Side-chain changes in a minibinder against a bacterial SRPBCC family protein

The target, a bacterial SRPBCC family protein, has this sequence: MSGHRVVSFALAAGAGALAYKYCLRPRYMRWGATDDEVRRELPGDELTSNWAWQATRAVTINAPVEAVWPWLMQVGQDRGGFYSDAWLAKLAGPGGVRRAGAVVPERPDRRVGESVWLARPDRLGGAERLVVAALERGHYMALVSPTKAERLTTGDPGGEGAWVFVVEPINEHTTRLLVRTRAGEDTGFLRWLYTFFVADPAHFVMERRMMLGIKERAEALARHA

The starting binder, 63 residues long, has this one: MSERLRDSSKEEIQETAIDNIRWALRAYRSGKLSLEDALESMWPYARPVMSPEFVERLREALR

Structure prediction before any mutation:
């Protein structure tokens, strides 16, 4: 490969990385959200004082808060899944995926300190979970890692990281769902590369599907009522 | 009224477990869940407790 071709390839790769960093990634990190929503404080933000990056996503749901909230309470592989069946089924393995869309009335709300499971444990391995760090019925639920939860209960601020679901009424028939993720710095260049180019877009795909799944189910519930 | 994380007492963990097990059994009885699905929904709540006190509280809650 000649020196001119090597330089041209490097310039094209650099331009592509800059386009991803400055154009593509910021768009999917704030998918559906207005500038005001990205900038304003949300309940649960107090859990993250020294975060390195943030994603704020939003969707309008044509249903009252009362029709949306139950679907937030069923998020988790231990309850109603993540409302994004195809890829979750492949990640969870055979027989491990909860059927999304099964509405079971009267399911108890989550409680502070309760685990929300991201992956169902299999017979051979552990499972991934988050912990409810803060909750206000009909308004928001904030989730943190088990390590951060333990540190919060001992007065240590812990690491940075929170996943927060906020529902706000626009009017008596319409709700705004906002989902905010804040995370700390990656330790190491290779971990940063993986997060920046692989984990972040994967999180967007999963979260967008989840948010649209909640929207679909809440709107269907409201119409059937 | 916002609730914040604090040290969960053993009783709070057991009460949460009992509530969710009761819900799963009711869903099975009402035909909304198969027995297998109801048992599968209980696993996250059965793991944290293994005491005679918890067994007695569960027995009372299911009465």
């Amino acid at each position: 490969m000649s020196g001119h071709r090597v330089v041209s390839f490097a310039l094209a790769a650099g331009a592509g990385a800059l386009a991803y960093k400055y154009c593509l990634r910021p768009r999917y990190m704030r998918w559906g959200a207005t500038d005001d929503e990205v900038r304003r404080e949300l309940p649960g933000d107090e859990l993250t004082s020294n975060w390195a990056w943030q994603a704020t996503r939003a969707v309008t749901i044509n249903a009252p808060v009362e029709a949306v909230w139950p679907w937030l309470m069923q998020v988790g592989q231990d309850r109603g899944g993540f409302y994004s069946d195809a890829w979750l089924a492949k990640l969870a393995g055979p027989g491990g995926v909860r059927r999304a869309g099964a509405v079971v009335p009267e399911r108890p709300d989550r409680r502070v300190g309760e685990s929300v499971w991201l992956a169902r444990p299999d017979r051979l391995g552990g499972a991934e979970r988050l912990v409810v760090a803060a909750l206000e019925r009909g308004h928001y639920m904030a989730l943190v890692s088990p390590t951060k939860a333990e540190r919060l209960t001992t007065g240590d601020p812990g690491g940075e990281g929170a996943w927060v679901f906020v529902v706000e009424p626009i009017n008596e028939h319409t709700t705004r769902l906002l989902v905010r993720t804040r995370a700390g710095e990656d330790t190491g260049f290779l971990r940063w590369l993986y997060t920046f180019f692989v984990a972040d877009p994967a999180h967007f795909v999963m979260e967008r599907r989840m948010m649209l799944g909640i929207k679909e189910r809440a709107e269907a519930l409201a119409r059937h009522a | 009224m916002s609730e914040r994380l604090r040290d969960s007492s053993k009783e709070e963990i057991q009460e949460t477990a009992i509530d969710n097990i009761r819900w799963a059994l009711r869903a099975y009885r009402s035909g909304k869940l198969s027995l297998e699905d109801a048992l599968e929904s209980m696993w996250p709540y059965a793991r944290p407790v293994m005491s005679p006190e918890f067994v007695e509280r569960l027995r009372e809650a299911l009465r």

The binder's N-terminal loop lies along target residues Ala133 to Leu135. Its first helix faces the target's Arg79, Arg107 and Arg111, and its second faces Asp78, Trp117 and Arg120. Nothing here was made or assayed, so all structures and outcomes are computed predictions. Each round alters the parent, the best design so far. Changed residues belong to the binder, and their contact partners to the target.

The first round makes Trp23Phe + Glu40Ile + Arg47Phe. Trp23 rests on target Arg107 and Pro108, Glu40 forms a salt bridge with Arg120, and Arg47 grazes Pro121. The variant scores below the parent and has no reliable placement. Trading two charges for hydrophobic groups may suit this polar surface poorly.

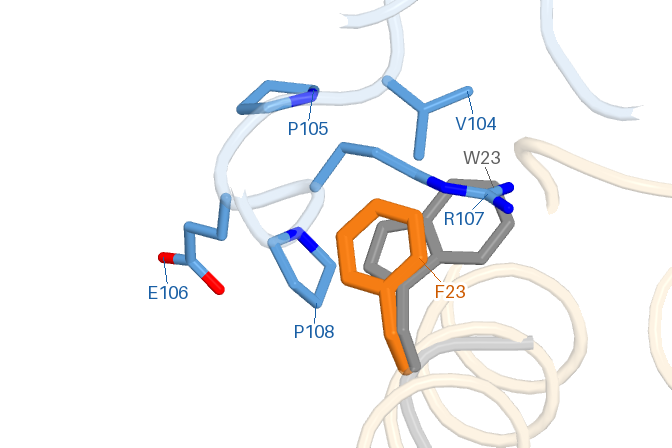
Trp23Phe, overlaid on the parent's pose near target Arg107 and Pro108, with the old side chain gray, the new orange and target residues blue. Throughout, dashed lines are the polar contacts of just the one model drawn; the text follows the consensus of the predictions, so the two can differ.

Next comes Glu3Arg + Leu5Gly + Trp23Val. Glu3 touches target Val112 and pairs backbones with Leu135, while Leu5 sits among Val112, Ala133, Ala149, Leu152 and Thr153. The score falls below the parent's, and the binding mode is uncertain. Glycine would leave that largely nonpolar pocket empty, and valine offers Arg107 less surface than tryptophan.

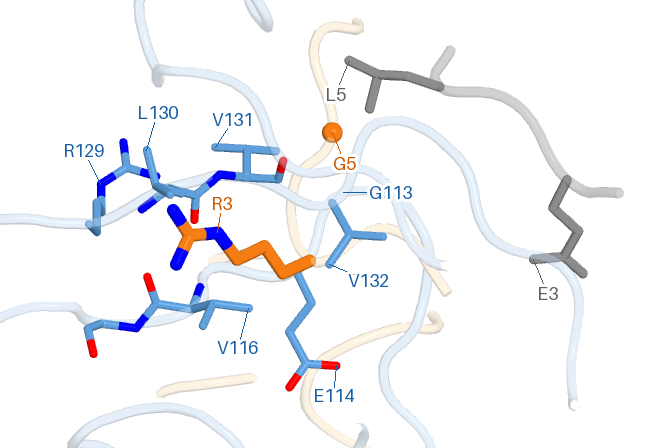
Leu5Gly and Glu3Arg, overlaid on the parent's pose, with target Gly113, Val131 and Val132.

Glu3Arg + Asn20Asp + Trp23Val repeats two of those changes and alters Asn20, which hydrogen-bonds to target Arg79 and Arg107. It too scores below the parent, without a dependable pose. Sparing Leu5 is not enough, though the three changes cannot be judged separately.

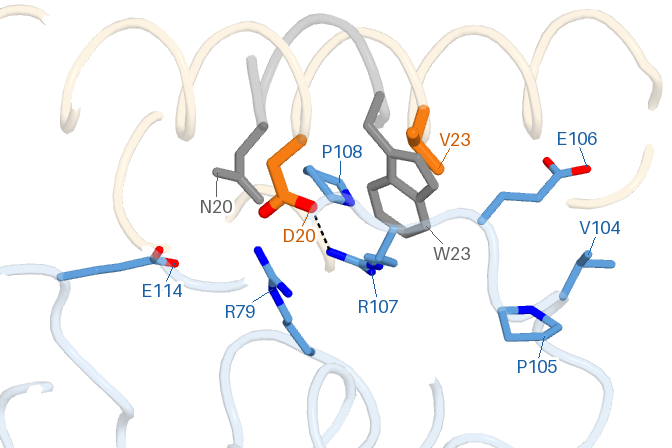
Trp23Val and Asn20Asp beside target Arg79, Arg107 and Pro108.

Arg4Glu + Asp19Glu + Ser41Ala alters the salt-bridge partners of target Glu46 and Arg111, respectively, and a serine that brushes Asp78, Arg98 and Arg107. The result is below the parent, with no trustworthy pose. Repulsion between the new Glu4 and target Glu46 is a plausible cause.

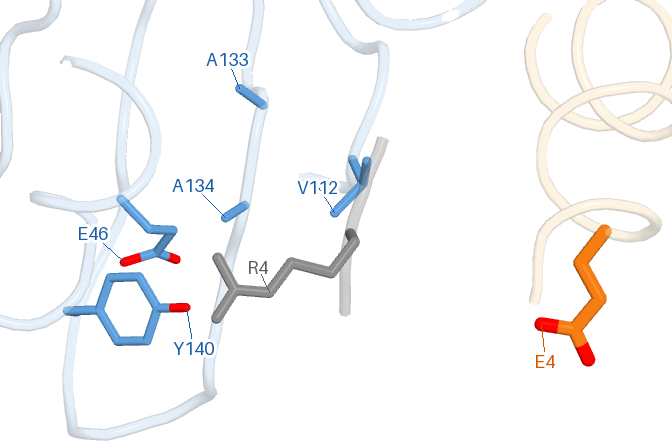
Arg4Glu, overlaid on the parent's pose, near target Glu46, Ala134 and Tyr140.

In Arg6Lys + Lys32Asn + Glu40Met, the old residues skim target Thr153, lean on Pro105 and pair with Arg120, in that order. This variant scores below the parent and cannot be placed with assurance. Methionine cannot keep the Arg120 salt bridge, but without a pose the cause stays open.

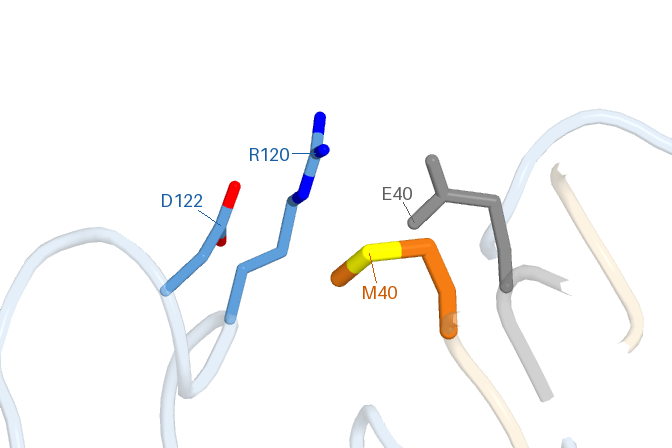
Glu40Met near target Arg120 and Asp122.

Leu5Ile + Arg6Phe + Pro44Met revisits the pocket leucine and its neighbour, and replaces a proline lying against target Asp78. It scores far above the parent and takes its place. Ile5 keeps most pocket contacts and the backbone bond to Ala133, and Phe6 meets Leu152. Met44 reaches Gln77, Asp78, Trp117, Arg120 and Pro121, with a backbone hydrogen bond to Trp117. Broader packing may help, as may relieving the second helix of a proline, but no single change can be credited.

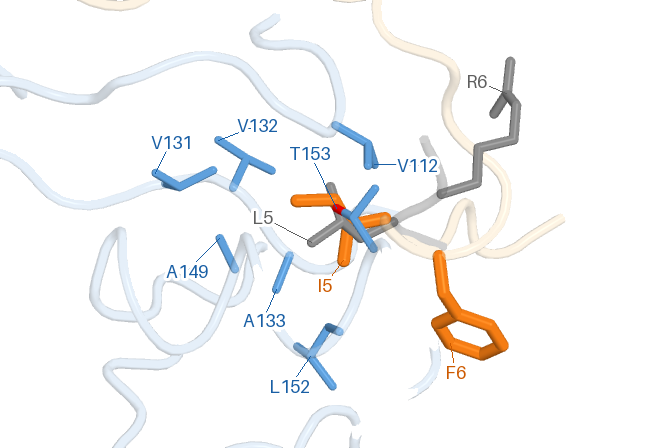
Leu5Ile and Arg6Phe with target Val112, Ala133, Ala149 and Leu152.

The next round makes Ser8Thr + Arg22Lys + Ser41Asp. Ser8 just reaches target Val112, Arg22 has no lasting partner, and Ser41 now hydrogen-bonds to Arg98 and the Asp78 backbone. Scoring above the parent, the variant is carried forward. Thr8 presses on Val112, Asp41 forms a salt bridge with Arg98, and Lys22 remains free. Either the added methyl group or the new charge pair could contribute.

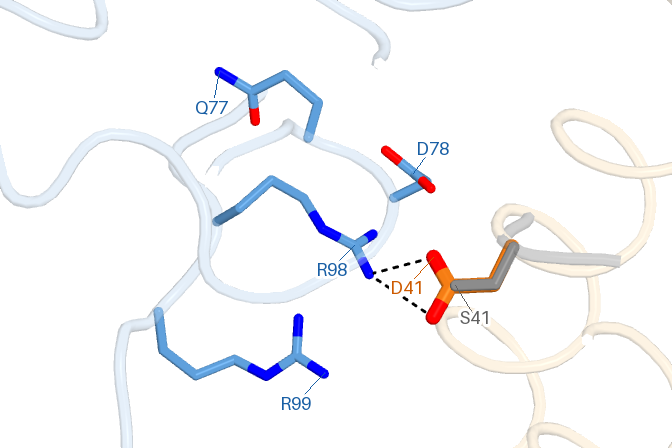
Ser41Asp beside target Asp78 and Arg98.

Leu33Met + Glu40Gly + Met44Ile changes a leucine with no regular contact, the partner of target Arg120, and the methionine against Trp117. The score is about level with the parent's, and the parent stays. Met33 and Gly40 make only glancing contacts, while Ile44 still packs against Asp78, Trp117 and Pro121. Binder Asp41 picks up Arg120, which may offset the loss of Glu40.

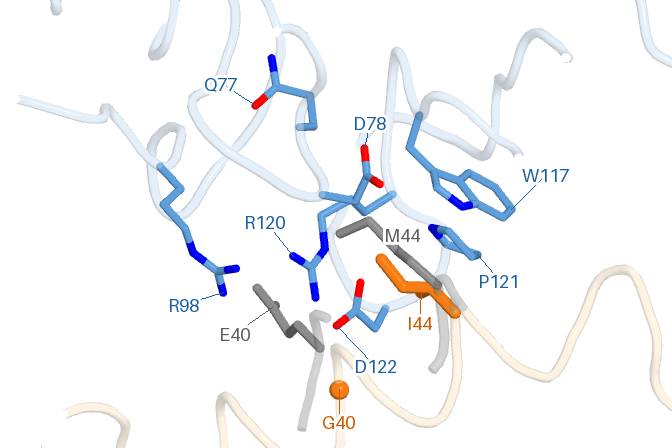
Met44Ile and Glu40Gly with target Asp78, Trp117, Arg120 and Pro121.

Ile5Met + Ile13His + Tyr45Leu alters the pocket residue, an isoleucine on target Gly113, and a tyrosine that hydrogen-bonds to Arg107 and the Asp78 backbone. It lands far below the parent. Met5 still occupies the pocket and His13 still touches Gly113, but Leu45 has no stable contact. Losing the tyrosine's ring and hydroxyl is the likeliest explanation.

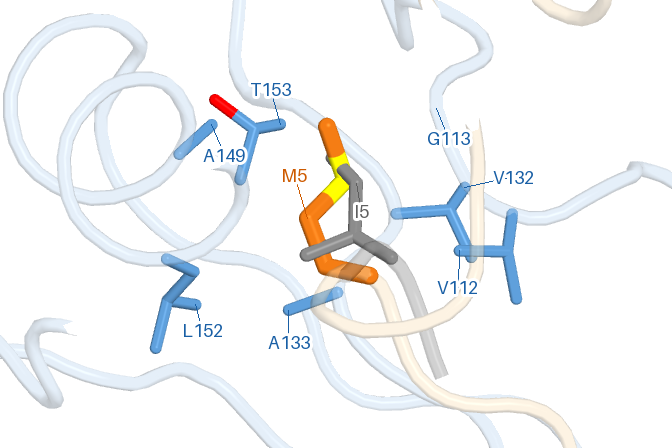
Ile5Met among target Val112, Ala133, Ala149 and Leu152.

In Arg4His + Asn20Arg + Leu33Trp, Arg4 starts out paired with target Glu46, Asn20 bonded to Arg79, Arg107 and Glu114, and Leu33 unengaged. The variant scores below the parent. His4 makes a hydrogen bond in place of the salt bridge, and Trp33 meets Arg107. Arg20 pairs with Glu114 but brings positive charge close to Arg79 and Arg111, which may outweigh that gain.

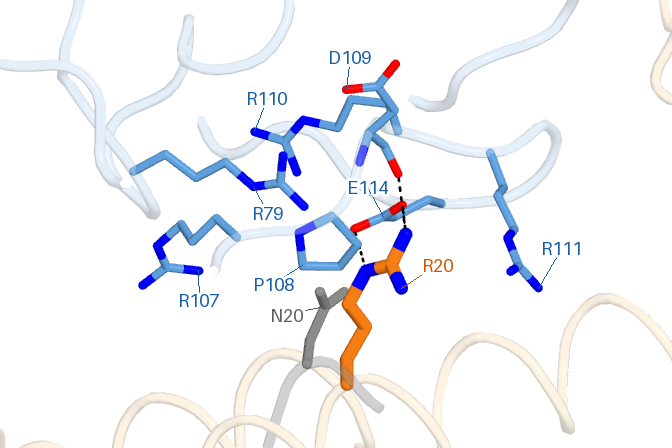
Asn20Arg among target Arg79, Arg107, Arg111 and Glu114.

Ile5Phe + Met44Asn + Arg47Val changes the pocket residue and two that lie on target Trp117, of which Arg47 also pairs with Asp122. Its score is far below the parent's. Phe5 stays in the pocket but loses Leu152, Asn44 keeps only Trp117 and Pro121, and Val47 loses both partners. The missing salt bridge, reduced packing or a poorly fitting ring could each be responsible.

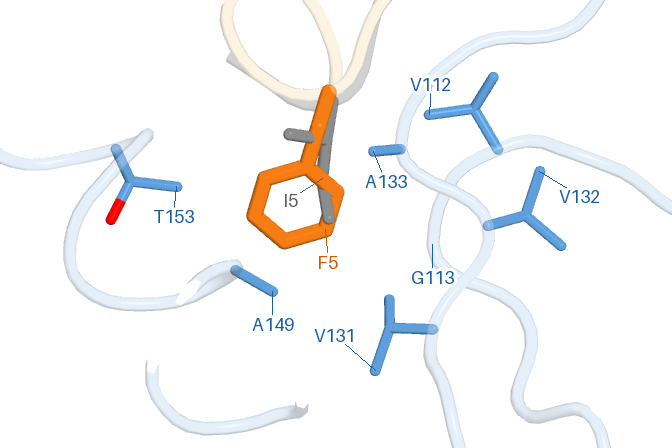
Ile5Phe with target Val112, Val131, Ala133 and Ala149.

Asn20Met + Tyr45Leu + Arg47Asn replaces three residues with polar links to target Arg79, Arg107, Glu114, Asp78 and Asp122. The design falls far below the parent, and its placement is unresolved. Methionine and leucine cannot reproduce the side-chain hydrogen bonds, and asparagine cannot form a salt bridge, so several anchors probably go at once.

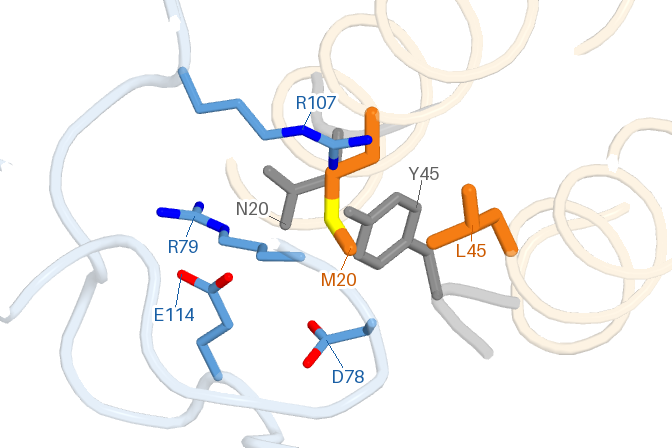
Asn20Met and Tyr45Leu near target Asp78, Arg79, Arg107 and Glu114.

Thr16Asn + Asn20Phe + Pro48Phe alters a threonine bonded to target Arg111, the asparagine at Arg79, Arg107 and Glu114, and a proline resting on Trp117 and Arg129. It scores far below the parent. Asn16 keeps the Arg111 bond and Phe48 keeps the proline's partners, but Phe20 touches only Pro108. Binder Arg4 and Asp19 also lose their salt bridges. Removing the polar network at position 20 seems the main cost.

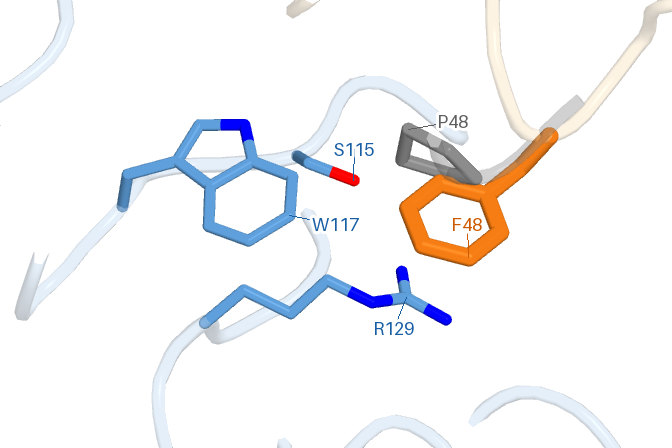
Pro48Phe with target Ser115, Trp117 and Arg129.

Ile5Leu + Phe6Ala + Met44Asn changes the pocket isoleucine, a phenylalanine now only brushing target Leu152 and Thr153, and the methionine on Trp117. It scores roughly even with the parent, which is retained. Leu5 fills the pocket, Ala6 skims Leu152, and Asn44 touches only Trp117. This suggests that Phe5 or Val47, more than Asn44, hurt the earlier variant containing them. The large gain from Leu5Ile + Arg6Phe + Pro44Met may therefore owe more to removing Pro44 or Arg6 than to their particular replacements.

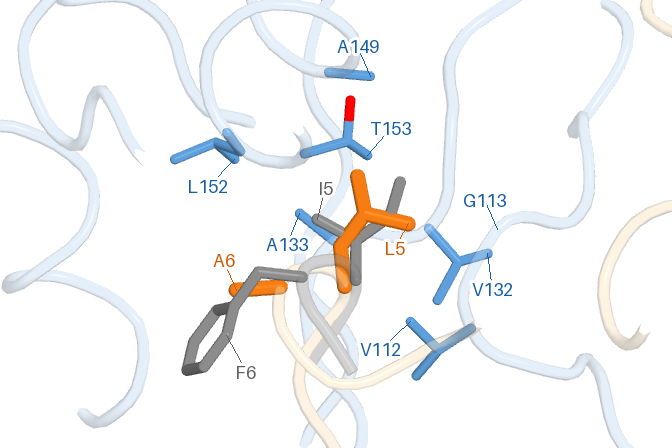
Ile5Leu and Phe6Ala with target Val112, Ala133, Leu152 and Thr153.

In Ser2Tyr + Glu3Met + Thr16Gln, the old residues hydrogen-bond to target Tyr140, the Leu135 backbone and Arg111, respectively. The outcome is far below the parent. The binder shifts, and Gln16 bonds to Asp78, Glu114 and Ser115 instead. Tyr2 and Met3 hold no contacts, Arg4 loses its salt bridge, and Ile5 leaves Val112 and Gly113. The new bonds apparently cannot make up for a loosened N-terminal loop.

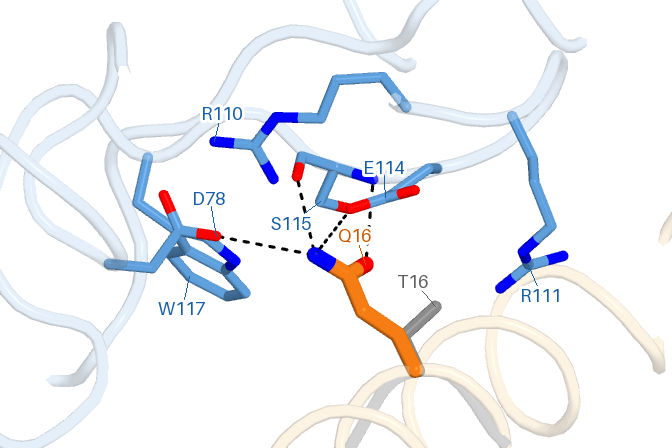
Thr16Gln, with the parent overlaid on the new pose, near target Asp78, Arg111, Glu114 and Ser115.

Glu15Lys + Arg47Asn + Pro48Arg replaces a glutamate at the edge of target Arg111, the partner of Asp122, and the proline on Trp117 and Arg129. The parent scores far above this variant. Lys15 sits near Arg111 and Arg48 near Arg129, while Asn47 keeps Trp117 but not the salt bridge. Like-charge repulsion probably compounds that loss.

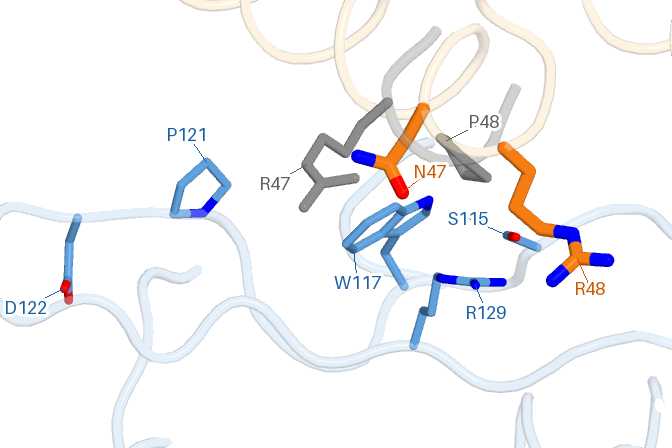
Pro48Arg and Arg47Asn with target Trp117, Asp122 and Arg129.

Phe6Leu + Glu15Gln + Asp41Ser changes two residues in light contact, with target Leu152 and Thr153 and with Arg111, and the aspartate paired with Arg98. The score is essentially unchanged, so the parent stands. Leu6 packs against Thr153, Gln15 stays peripheral, and Ser41 bonds to the Asp78 backbone. The Arg98 salt bridge thus appears dispensable here.

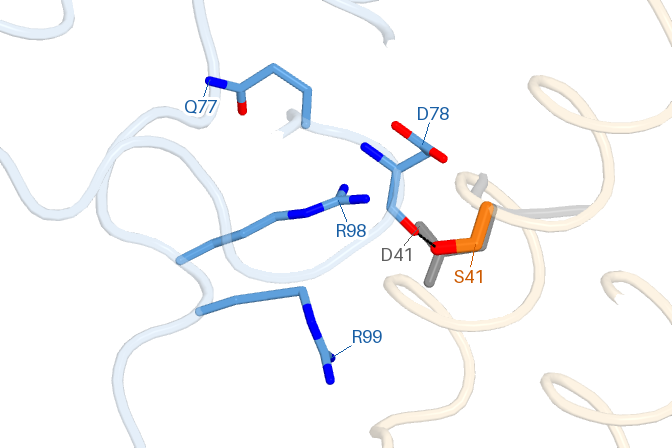
Asp41Ser beside target Asp78 and Arg98.

The best design overall carries Leu5Ile + Arg6Phe + Ser8Thr + Arg22Lys + Ser41Asp + Pro44Met. It scores far above the start and has a confidently predicted interface.

Its sequence is: MSERIFDTSKEEIQETAIDNIKWALRAYRSGKLSLEDALEDMWMYARPVMSPEFVERLREALR

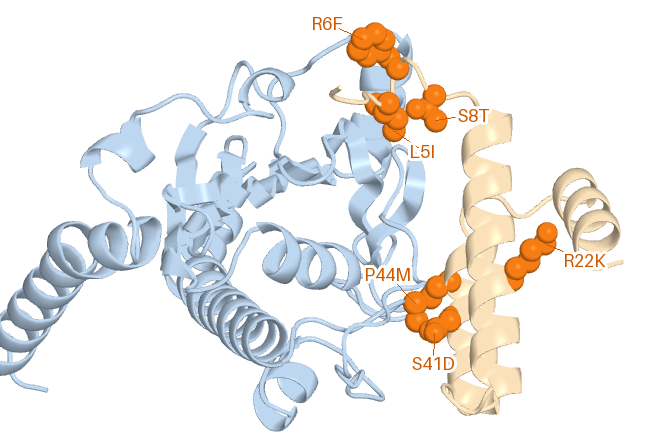
The final complex, target pale blue and binder pale orange, with side chains that differ from the start as orange spheres.

Although every change was tested in combination, the predictions favor a consistent pattern. The binder's N-terminal loop should keep its backbone pairing with target Ala133 and Leu135, with Ser2 at Tyr140, Arg4 at Glu46, and isoleucine or leucine at position 5 in the pocket around Val112, Ala149 and Leu152. On the first helix, they favor Thr16 and Asp19 at target Arg111, Trp23 on Arg107, and the small, neutral, polar Asn20 among Arg79, Arg107 and Glu114. On the second, they favor Tyr45 between target Asp78 and Arg107, and Arg47 on Trp117 and paired with Asp122.

Binder positions 6, 40, 41 and 44 appear more tolerant in the improved designs, with methionine, isoleucine and asparagine all accepted in place of Pro44. The predictions argue against emptying the position 5 pocket, replacing Asn20, Tyr45 or Arg47 with hydrophobic residues, putting an acid opposite target Glu46, and adding positive charge beside target Arg79, Arg111 or Arg129.